# Changes to a minibinder against a Panacea domain protein

The target was an antitoxin SocA-like Panacea domain-containing protein from a marine sediment metagenome.

Target sequence: MILEKLKNMIIYLIKRLDGVLSVKLNKLLWYCDFLHFKETSVSITGTQYVRLKYGPVPDNYERITSIMQPELLDEDEIEFDTERGIVGAQFTALVEPDKSLFSEKEMEVMNFIADTFRNYTSTEIKNKSHQETAYKKCEDGDIMSYEYAKDLSLSLIA

Starting minibinder sequence: MPRRKLTPDQLKRKKAMRRLLKLAAFAQGGYLINEAKTLAKKFRRAMENEDRETARAVIDQIRATFDVDLPETREALALAESLYREIR

A model of the two together, with the target as the first chain:
């Protein structure tokens, strides 16, 4: 149940953005769950997030995205910085999300987050996540507390 | 300077190899996940540069690092060997 909802949120966001870098995707997932919790006192997926050096990441993210391949996701290595040879992973979704897993509110949150960050670089969304209270109130390696979702800088306006 | 691009079929096999190494890493407790990603990247670079020596070294490192009795490791090695044979 939790894993199925998270997989479909991953697919939903990738489809809505027509592809997304992995490092950006994991921040989008975090913002979706925390914003929904801010608005409703429950997360969308029930996912635990870990604070890592480059921002919040779903627990077991690499494992989850690996088991979704090759049937649900395609992962392509793309070069960001030709001079430095820096490569990132970009995901494309190969199936449509099962939208029946989500309430109207949950889809509203996912749409809002995807649209808000559509034109952000991975660095820009990382930097924004570092300014959030939920990030500041823990240390690298910690599970991030949902109690600080109320302080998220974004609000879903009815 | 442009590097040689992999054909679509070569890229598909390289992606499968990378995924299988990550799964092998998880079967061994997960501490090798970054090594799996690094070796897959080095192998792709070696193919793009037509660097047979580095490609062979990566295959040897996979054998030395991952449990060769795992199906994922064996299949990743088979894919790597098939790609290696296509380096000029």
């Amino acid at each position: 149940m939790i894993l199925e909802k998270l997989k479909n949120m991953i697919i939903y966001l990738i489809k809505r953005l027509d592809g997304v870098l992995s490092v950006k995707l994991n921040k989008l997932l975090w913002y979706c769950d925390f914003l929904h919790f801010k608005e409703t006192s429950v997360s969308i997926t029930g996912t635990q997030y870990v604070r890592l050096k480059y921002g919040p990441v779903p627990d077991n993210y690499e494992r989850i995205t690996s088991i979704m391949q090759p049937e649900l996701l395609d992962e392509d290595e793309i070069e960001f910085d030709t001079e430095r040879g820096i490569v990132g992973a970009q995901f494309t979704a190969l199936v449509e999300p099962d939208k029946s897993l989500f309430s109207e509110k949950e889809m509203e949150v996912m749409n809002f987050i995807a649209d808000t960050f559509r034109n952000y670089t991975s660095t820009e969304i990382k930097n924004k996540s570092h300014q959030e209270t939920a990030y500041k109130k823990c240390e690298d390696g910690d599970i991030m507390s949902y109690e600080y979702a109320k302080d998220l800088s974004l609000s879903l306006i009815a | 300077m442009p590097r040689r691009k992999l054909t679509p079929d070569q890229l598909k096999r390289k992606k499968a190899m990378r995924r299988l190494l990550k799964l092998a890493a998880f079967a061994q407790g997960g501490y090798l996940i970054n090594e799996a990603k690094t070796l897959a990247k080095k192998f792709r670079r070696a193919m793009e540069n037509e660097d047979r020596e580095t490609a062979r070294a990566v295959i040897d490192q996979i054998r030395a690092t991952f449990d060769v009795d795992l199906p994922e490791t064996r299949e990743a090695l088979a894919l790597a060997e098939s790609l290696y044979r296509e380096i000029r």

All structures and outcomes here were computed by structure prediction, and no binding was measured.

## L11F/K37R

Introducing L11F/K37R into the binder decreased its predicted affinity for the target. In the starting design, L11 in the binder's first helix had no lasting contact, while K37 in the second formed a salt bridge with target E62. Arginine keeps that positive charge, but the variant could not be placed reliably on the target, and neither change could be singled out. The starting sequence remained the working design.

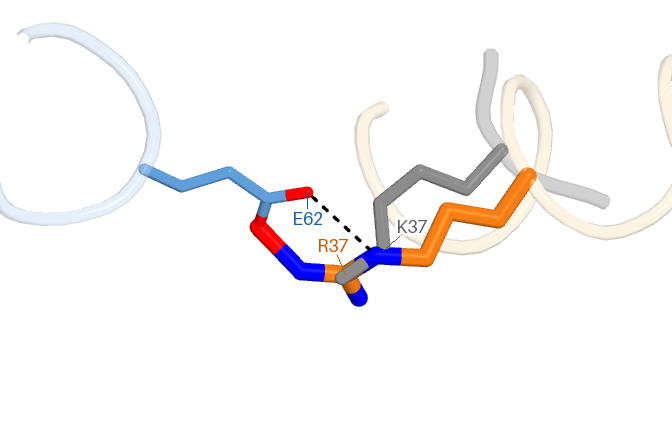
K37R beside target E62, with the old side chain in gray, the new one in orange and target residues in blue. Each close-up shows one of several predicted models, with close polar atoms joined by dashes; the text goes by what most predictions agree on, which may be fewer bonds.

## F26Y

The F26Y variant's computed affinity seemed about the same as the working design's. F26, in the binder's first helix, had rested against E62 and R63 on a target helix. Tyrosine retains the ring and adds a hydroxyl, but its contacts were unclear because the modelled complex was uncertain. The change was not kept.

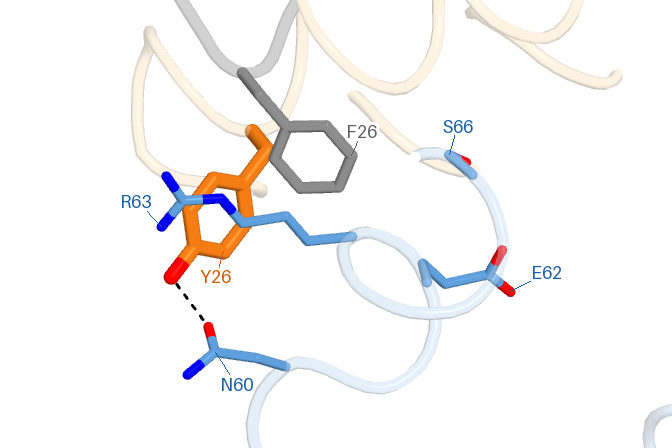
F26Y with target N60, E62, R63 and S66.

## K37D

Predicted binding was impaired under K37D. The change put a negative charge where the binder's lysine had paired with target E62. Repulsion was a plausible cause, although no dependable binding arrangement emerged to show it. K37 stayed.

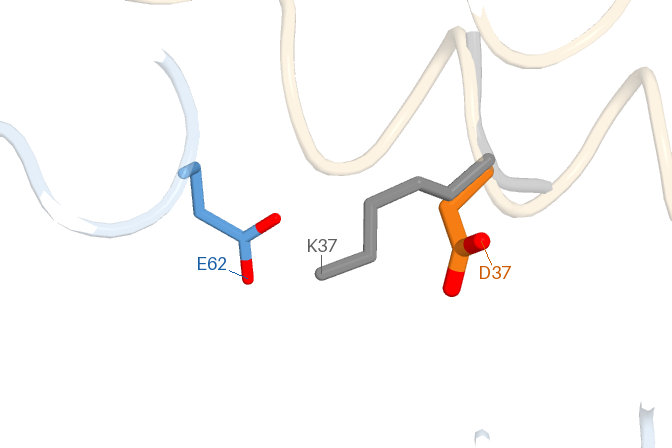
K37D near target E62.

## K41Y

Introducing K41Y greatly increased the predicted affinity. K41, in the binder's second helix, had only grazed target E77. The tyrosine lay against E77, E79 and V87 on the target's strands and hydrogen-bonded to E79, while binder R44 gained a salt bridge with target D76.

The ring probably suited this patch because it could cover both the valine and the nonpolar stems of the glutamates, while offering a hydroxyl to a carboxylate. This variant became the working design.

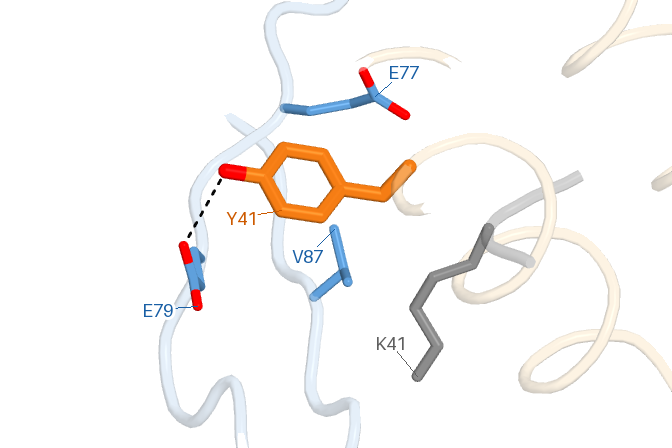
K41Y with target E77, E79 and V87.

## K15R/R45E

The K15R/R45E variant's computed affinity appeared far lower than the working design's. K15 in the binder's first helix had formed a salt bridge with target D74, and R45 in the second with target E79. The variant's position on the target was uncertain. Reversing the charge opposite E79 seemed the likelier problem, but the changes were not tested separately, and both were dropped.

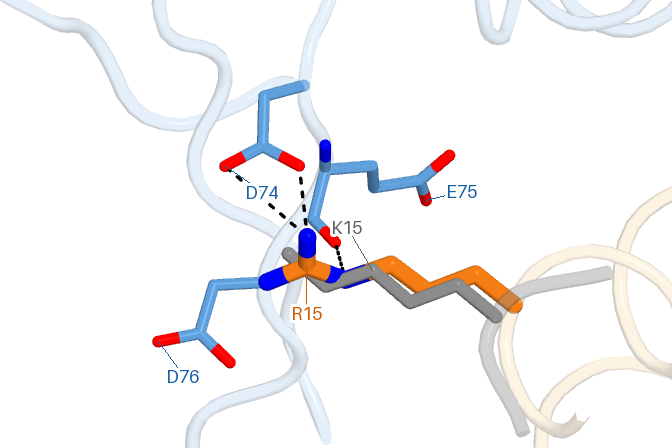
K15R near target D74, E75 and D76.

## K37V

Modelled binding was impaired under K37V. The binder's salt bridge with target E62 disappeared, and the valine only brushed target E77. A short, nonpolar side chain presumably could not replace the lysine's polar contact, so K37 was retained.

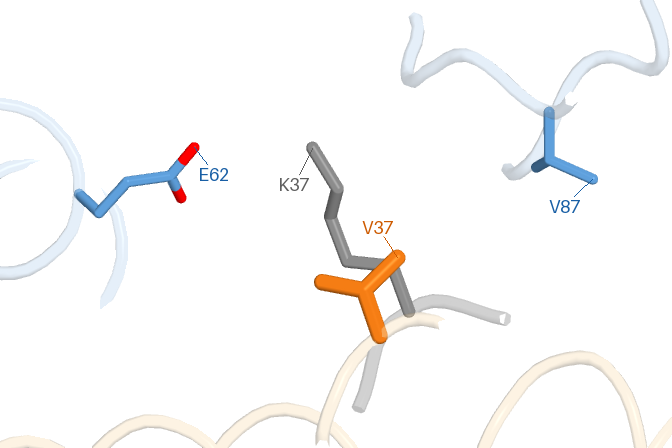
K37V with target E62 and V87.

## A40T/Y41R

Introducing A40T/Y41R decreased the predicted affinity. A40, in the binder's second helix, had been in marginal contact with target E77, and the threonine found no stable partner. R41 formed a salt bridge with E77 and still touched target V87, but lost the tyrosine's packing and hydrogen bond with E79.

In the first helix, binder R18 stopped packing against E77. Binder R19 gained packing against target S66 but lost its hydrogen bonds to the backbone of S66 and Q69. The new salt bridge apparently did not make up for these losses, though the blame could not be divided between the changes. Neither was kept.

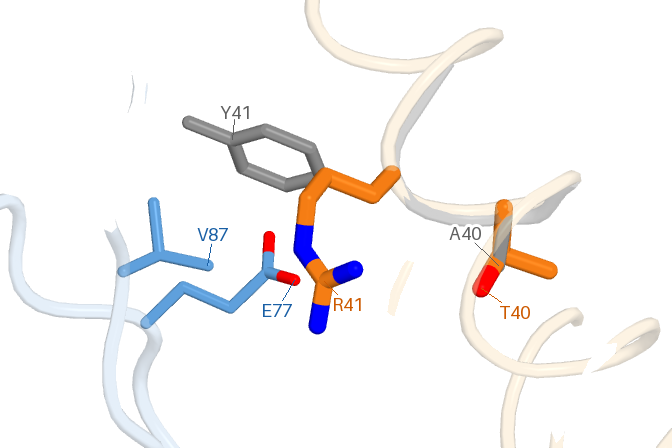
Y41R and A40T with target E77 and V87, the old binder superimposed on the new pose.

## K14A/Y41F

The K14A/Y41F variant's predicted affinity seemed lower than the working design's. Alanine removed the salt bridge from K14, in the binder's first helix, to target E77 and put nothing in its place. F41 still lay against target E77 and V87 but, lacking the hydroxyl, no longer engaged E79. Either loss could have mattered, and the working design stood.

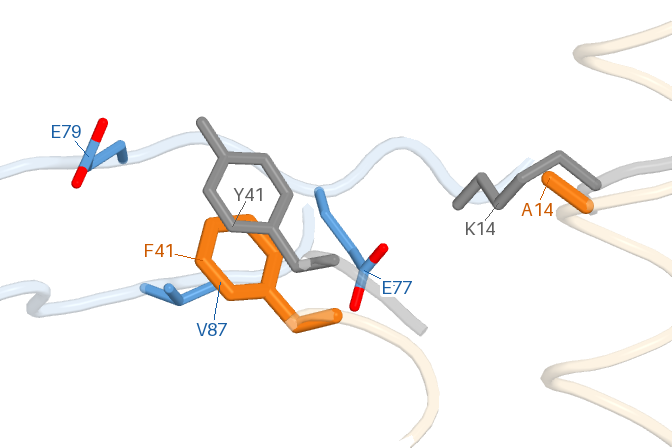
Y41F and K14A with target E77, E79 and V87.

## A40F

Predicted binding was severely impaired under A40F. The binder's alanine had sat at the edge of contact with target E77, and the phenylalanine variant gave no trustworthy complex. A large ring may have crowded the interface or the binder's own helices, but there were no contacts to confirm this. A40 stayed.

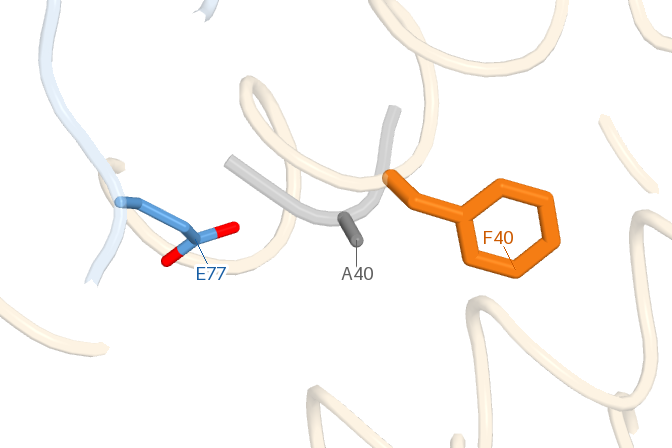
A40F near target E77, with the variant superimposed on the earlier design's pose.

## K22H

Introducing K22H left the predicted affinity essentially unchanged. K22, in the binder's first helix, had formed salt bridges with target E62 and E75 and a hydrogen bond with S66. The shorter, mostly neutral histidine kept only the bond to S66, which suggested that these salt bridges were dispensable. With no clear gain, the change was not adopted.

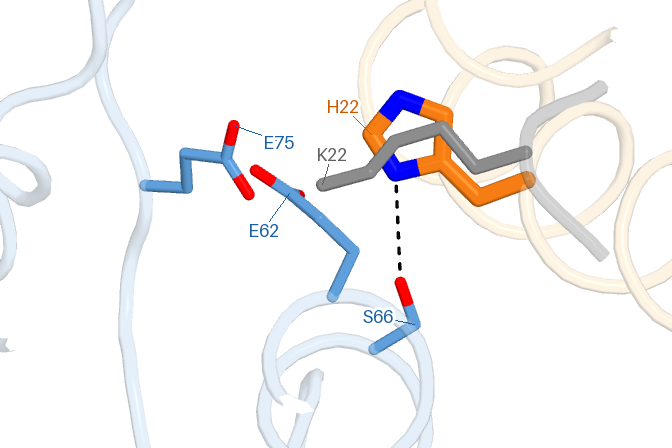
K22H with target E62, S66 and E75.

## Y41D

The Y41D variant's computed affinity appeared far lower than the working design's. Aspartate gave up the ring's contacts with target E77, E79 and V87 and brought a negative charge close to E77. Binder R44 also lost its salt bridge with target D76. Lost packing and repulsion probably acted together, and Y41 was retained.

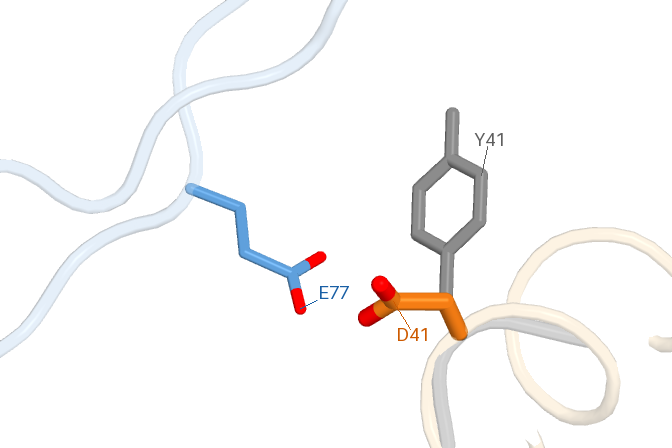
Y41D near target E77, with the old binder superimposed on the new pose.

## Q61E

Predicted binding was improved under Q61E. This position lay in the binder's third helix, and neither glutamine nor glutamate made a persistent contact with the target. The contacts therefore did not explain the gain. The variant became the working design, now carrying K41Y/Q61E.

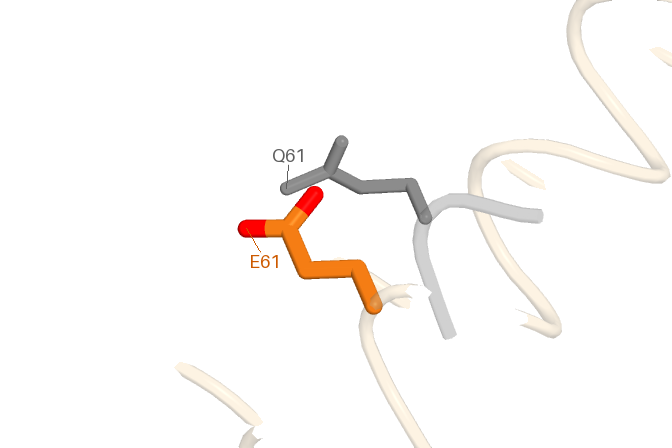
Q61E in the binder, with no target residue close enough to be drawn.

## K37H

Introducing K37H left the computed affinity about the same. Histidine replaced the binder's salt bridge to target E62 with a hydrogen bond. Binder R18 meanwhile exchanged its salt bridge with target E75 for packing and a bond to that residue's backbone. Set beside the aspartate and valine results, this suggested that position 37 needed a polar contact with E62 more than a full positive charge. The change was not carried forward.

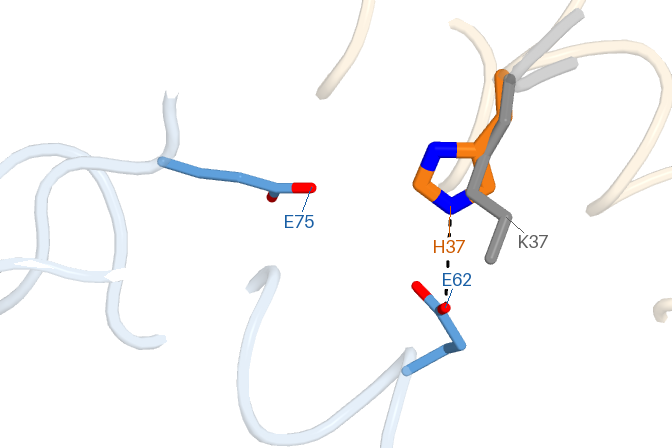
K37H with target E62 and E75.

## K22N/R44E

The K22N/R44E variant's predicted affinity seemed far lower than the working design's. Binder N22 traded the salt bridges with target E62 and E75 for a hydrogen bond to S66. In the second helix, R44 had paired with target D76 and E77, whereas E44 set a like charge beside E77. Binder R45 lost its bridge to E79 as well.

New contacts from binder K15 to target D76, and from binder R18 to target Q69 and E75, did not compensate. Since K22H had shed the same salt bridges harmlessly, R44E was the likelier cause, though it was not isolated. Both changes were dropped.

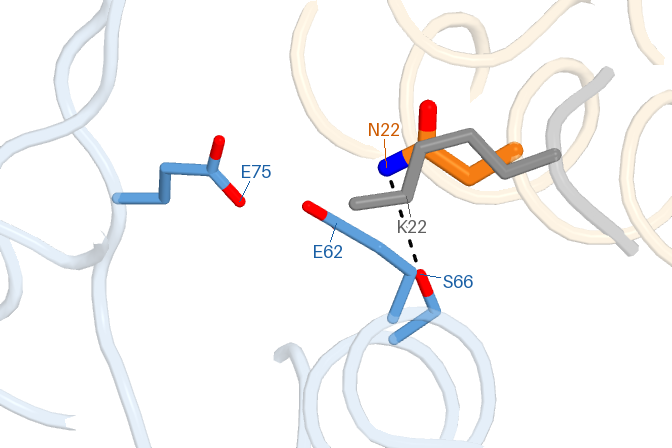
K22N with target E62, S66 and E75.

## K14Y/F26Y

Predicted binding was improved under K14Y/F26Y. Binder Y14 replaced the salt bridge to target E77 with a hydrogen bond and packing against the same residue. Y26 lay against target E62 and R63, where F26 had by then touched only R63. Binder K37 gained packing against E62, and binder R18 swapped its salt bridge with target E75 for packing and a backbone hydrogen bond.

F26Y alone had made little difference in the starting design, which pointed toward K14Y, although the tyrosines could have acted together. Both entered the working design.

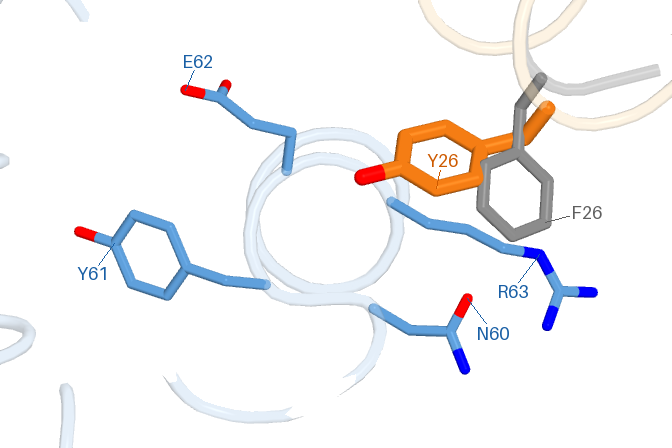
F26Y with target N60, Y61, E62 and R63.

## Y26L

Introducing Y26L left the predicted affinity roughly unchanged. Like tyrosine, the binder's leucine rested against target E62 and R63, so an aromatic ring seemed unnecessary here. Binder R19 lost its packing with target S66, K22 its salt bridge with E62, and K37 its packing with E62, all without evident cost. Y26 was retained.

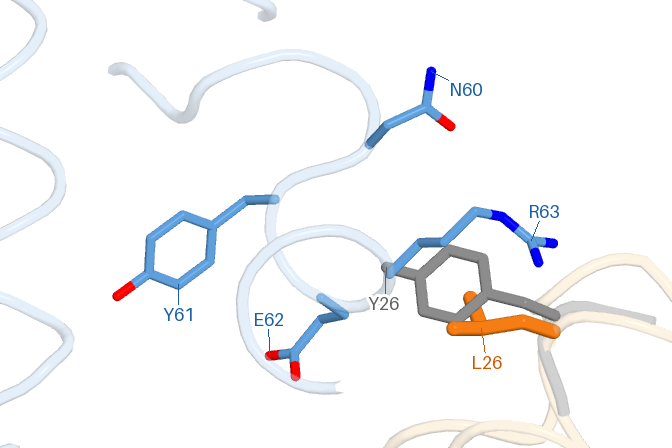
Y26L with target N60, Y61, E62 and R63.

## The final design and what the target favored

The best design carried K14Y/F26Y/K41Y/Q61E. It was predicted to bind far better than the starting design, and its interface was modelled with confidence.

Final sequence: MPRRKLTPDQLKRYKAMRRLLKLAAYAQGGYLINEAKTLAYKFRRAMENEDRETARAVIDEIRATFDVDLPETREALALAESLYREIR

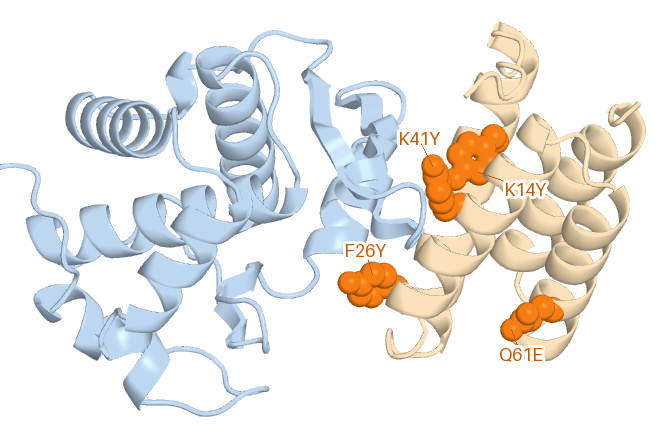
The final complex, with the target in pale blue, the binder in pale orange and the changed side chains as orange spheres.

The predictions favored a binder that met the target's acidic strands with both positive charges and tyrosines. The clearest preference was for tyrosine at binder position 41, covering target E77, E79 and V87 and hydrogen-bonding to E79. Binder Y14 probably helped in a similar way at E77. Around them, binder K15 paired with target D74, R18 with E77, R44 with D76 and E77, and R3 and R45 with E79.

At the target's helix, the predictions favored lysine or histidine at binder position 37 to engage E62. They accepted phenylalanine, tyrosine or leucine at 26, and lysine or histidine at 22. Binder R19, L23 and I33 also contacted this region but were never varied. Glutamate was favored at binder position 61, for no visible reason.

The predictions argued against acidic residues at binder positions 37 and 41, and probably at 44 and 45, all of which faced target carboxylates. They also disfavored valine at 37 and a bulky ring in place of A40.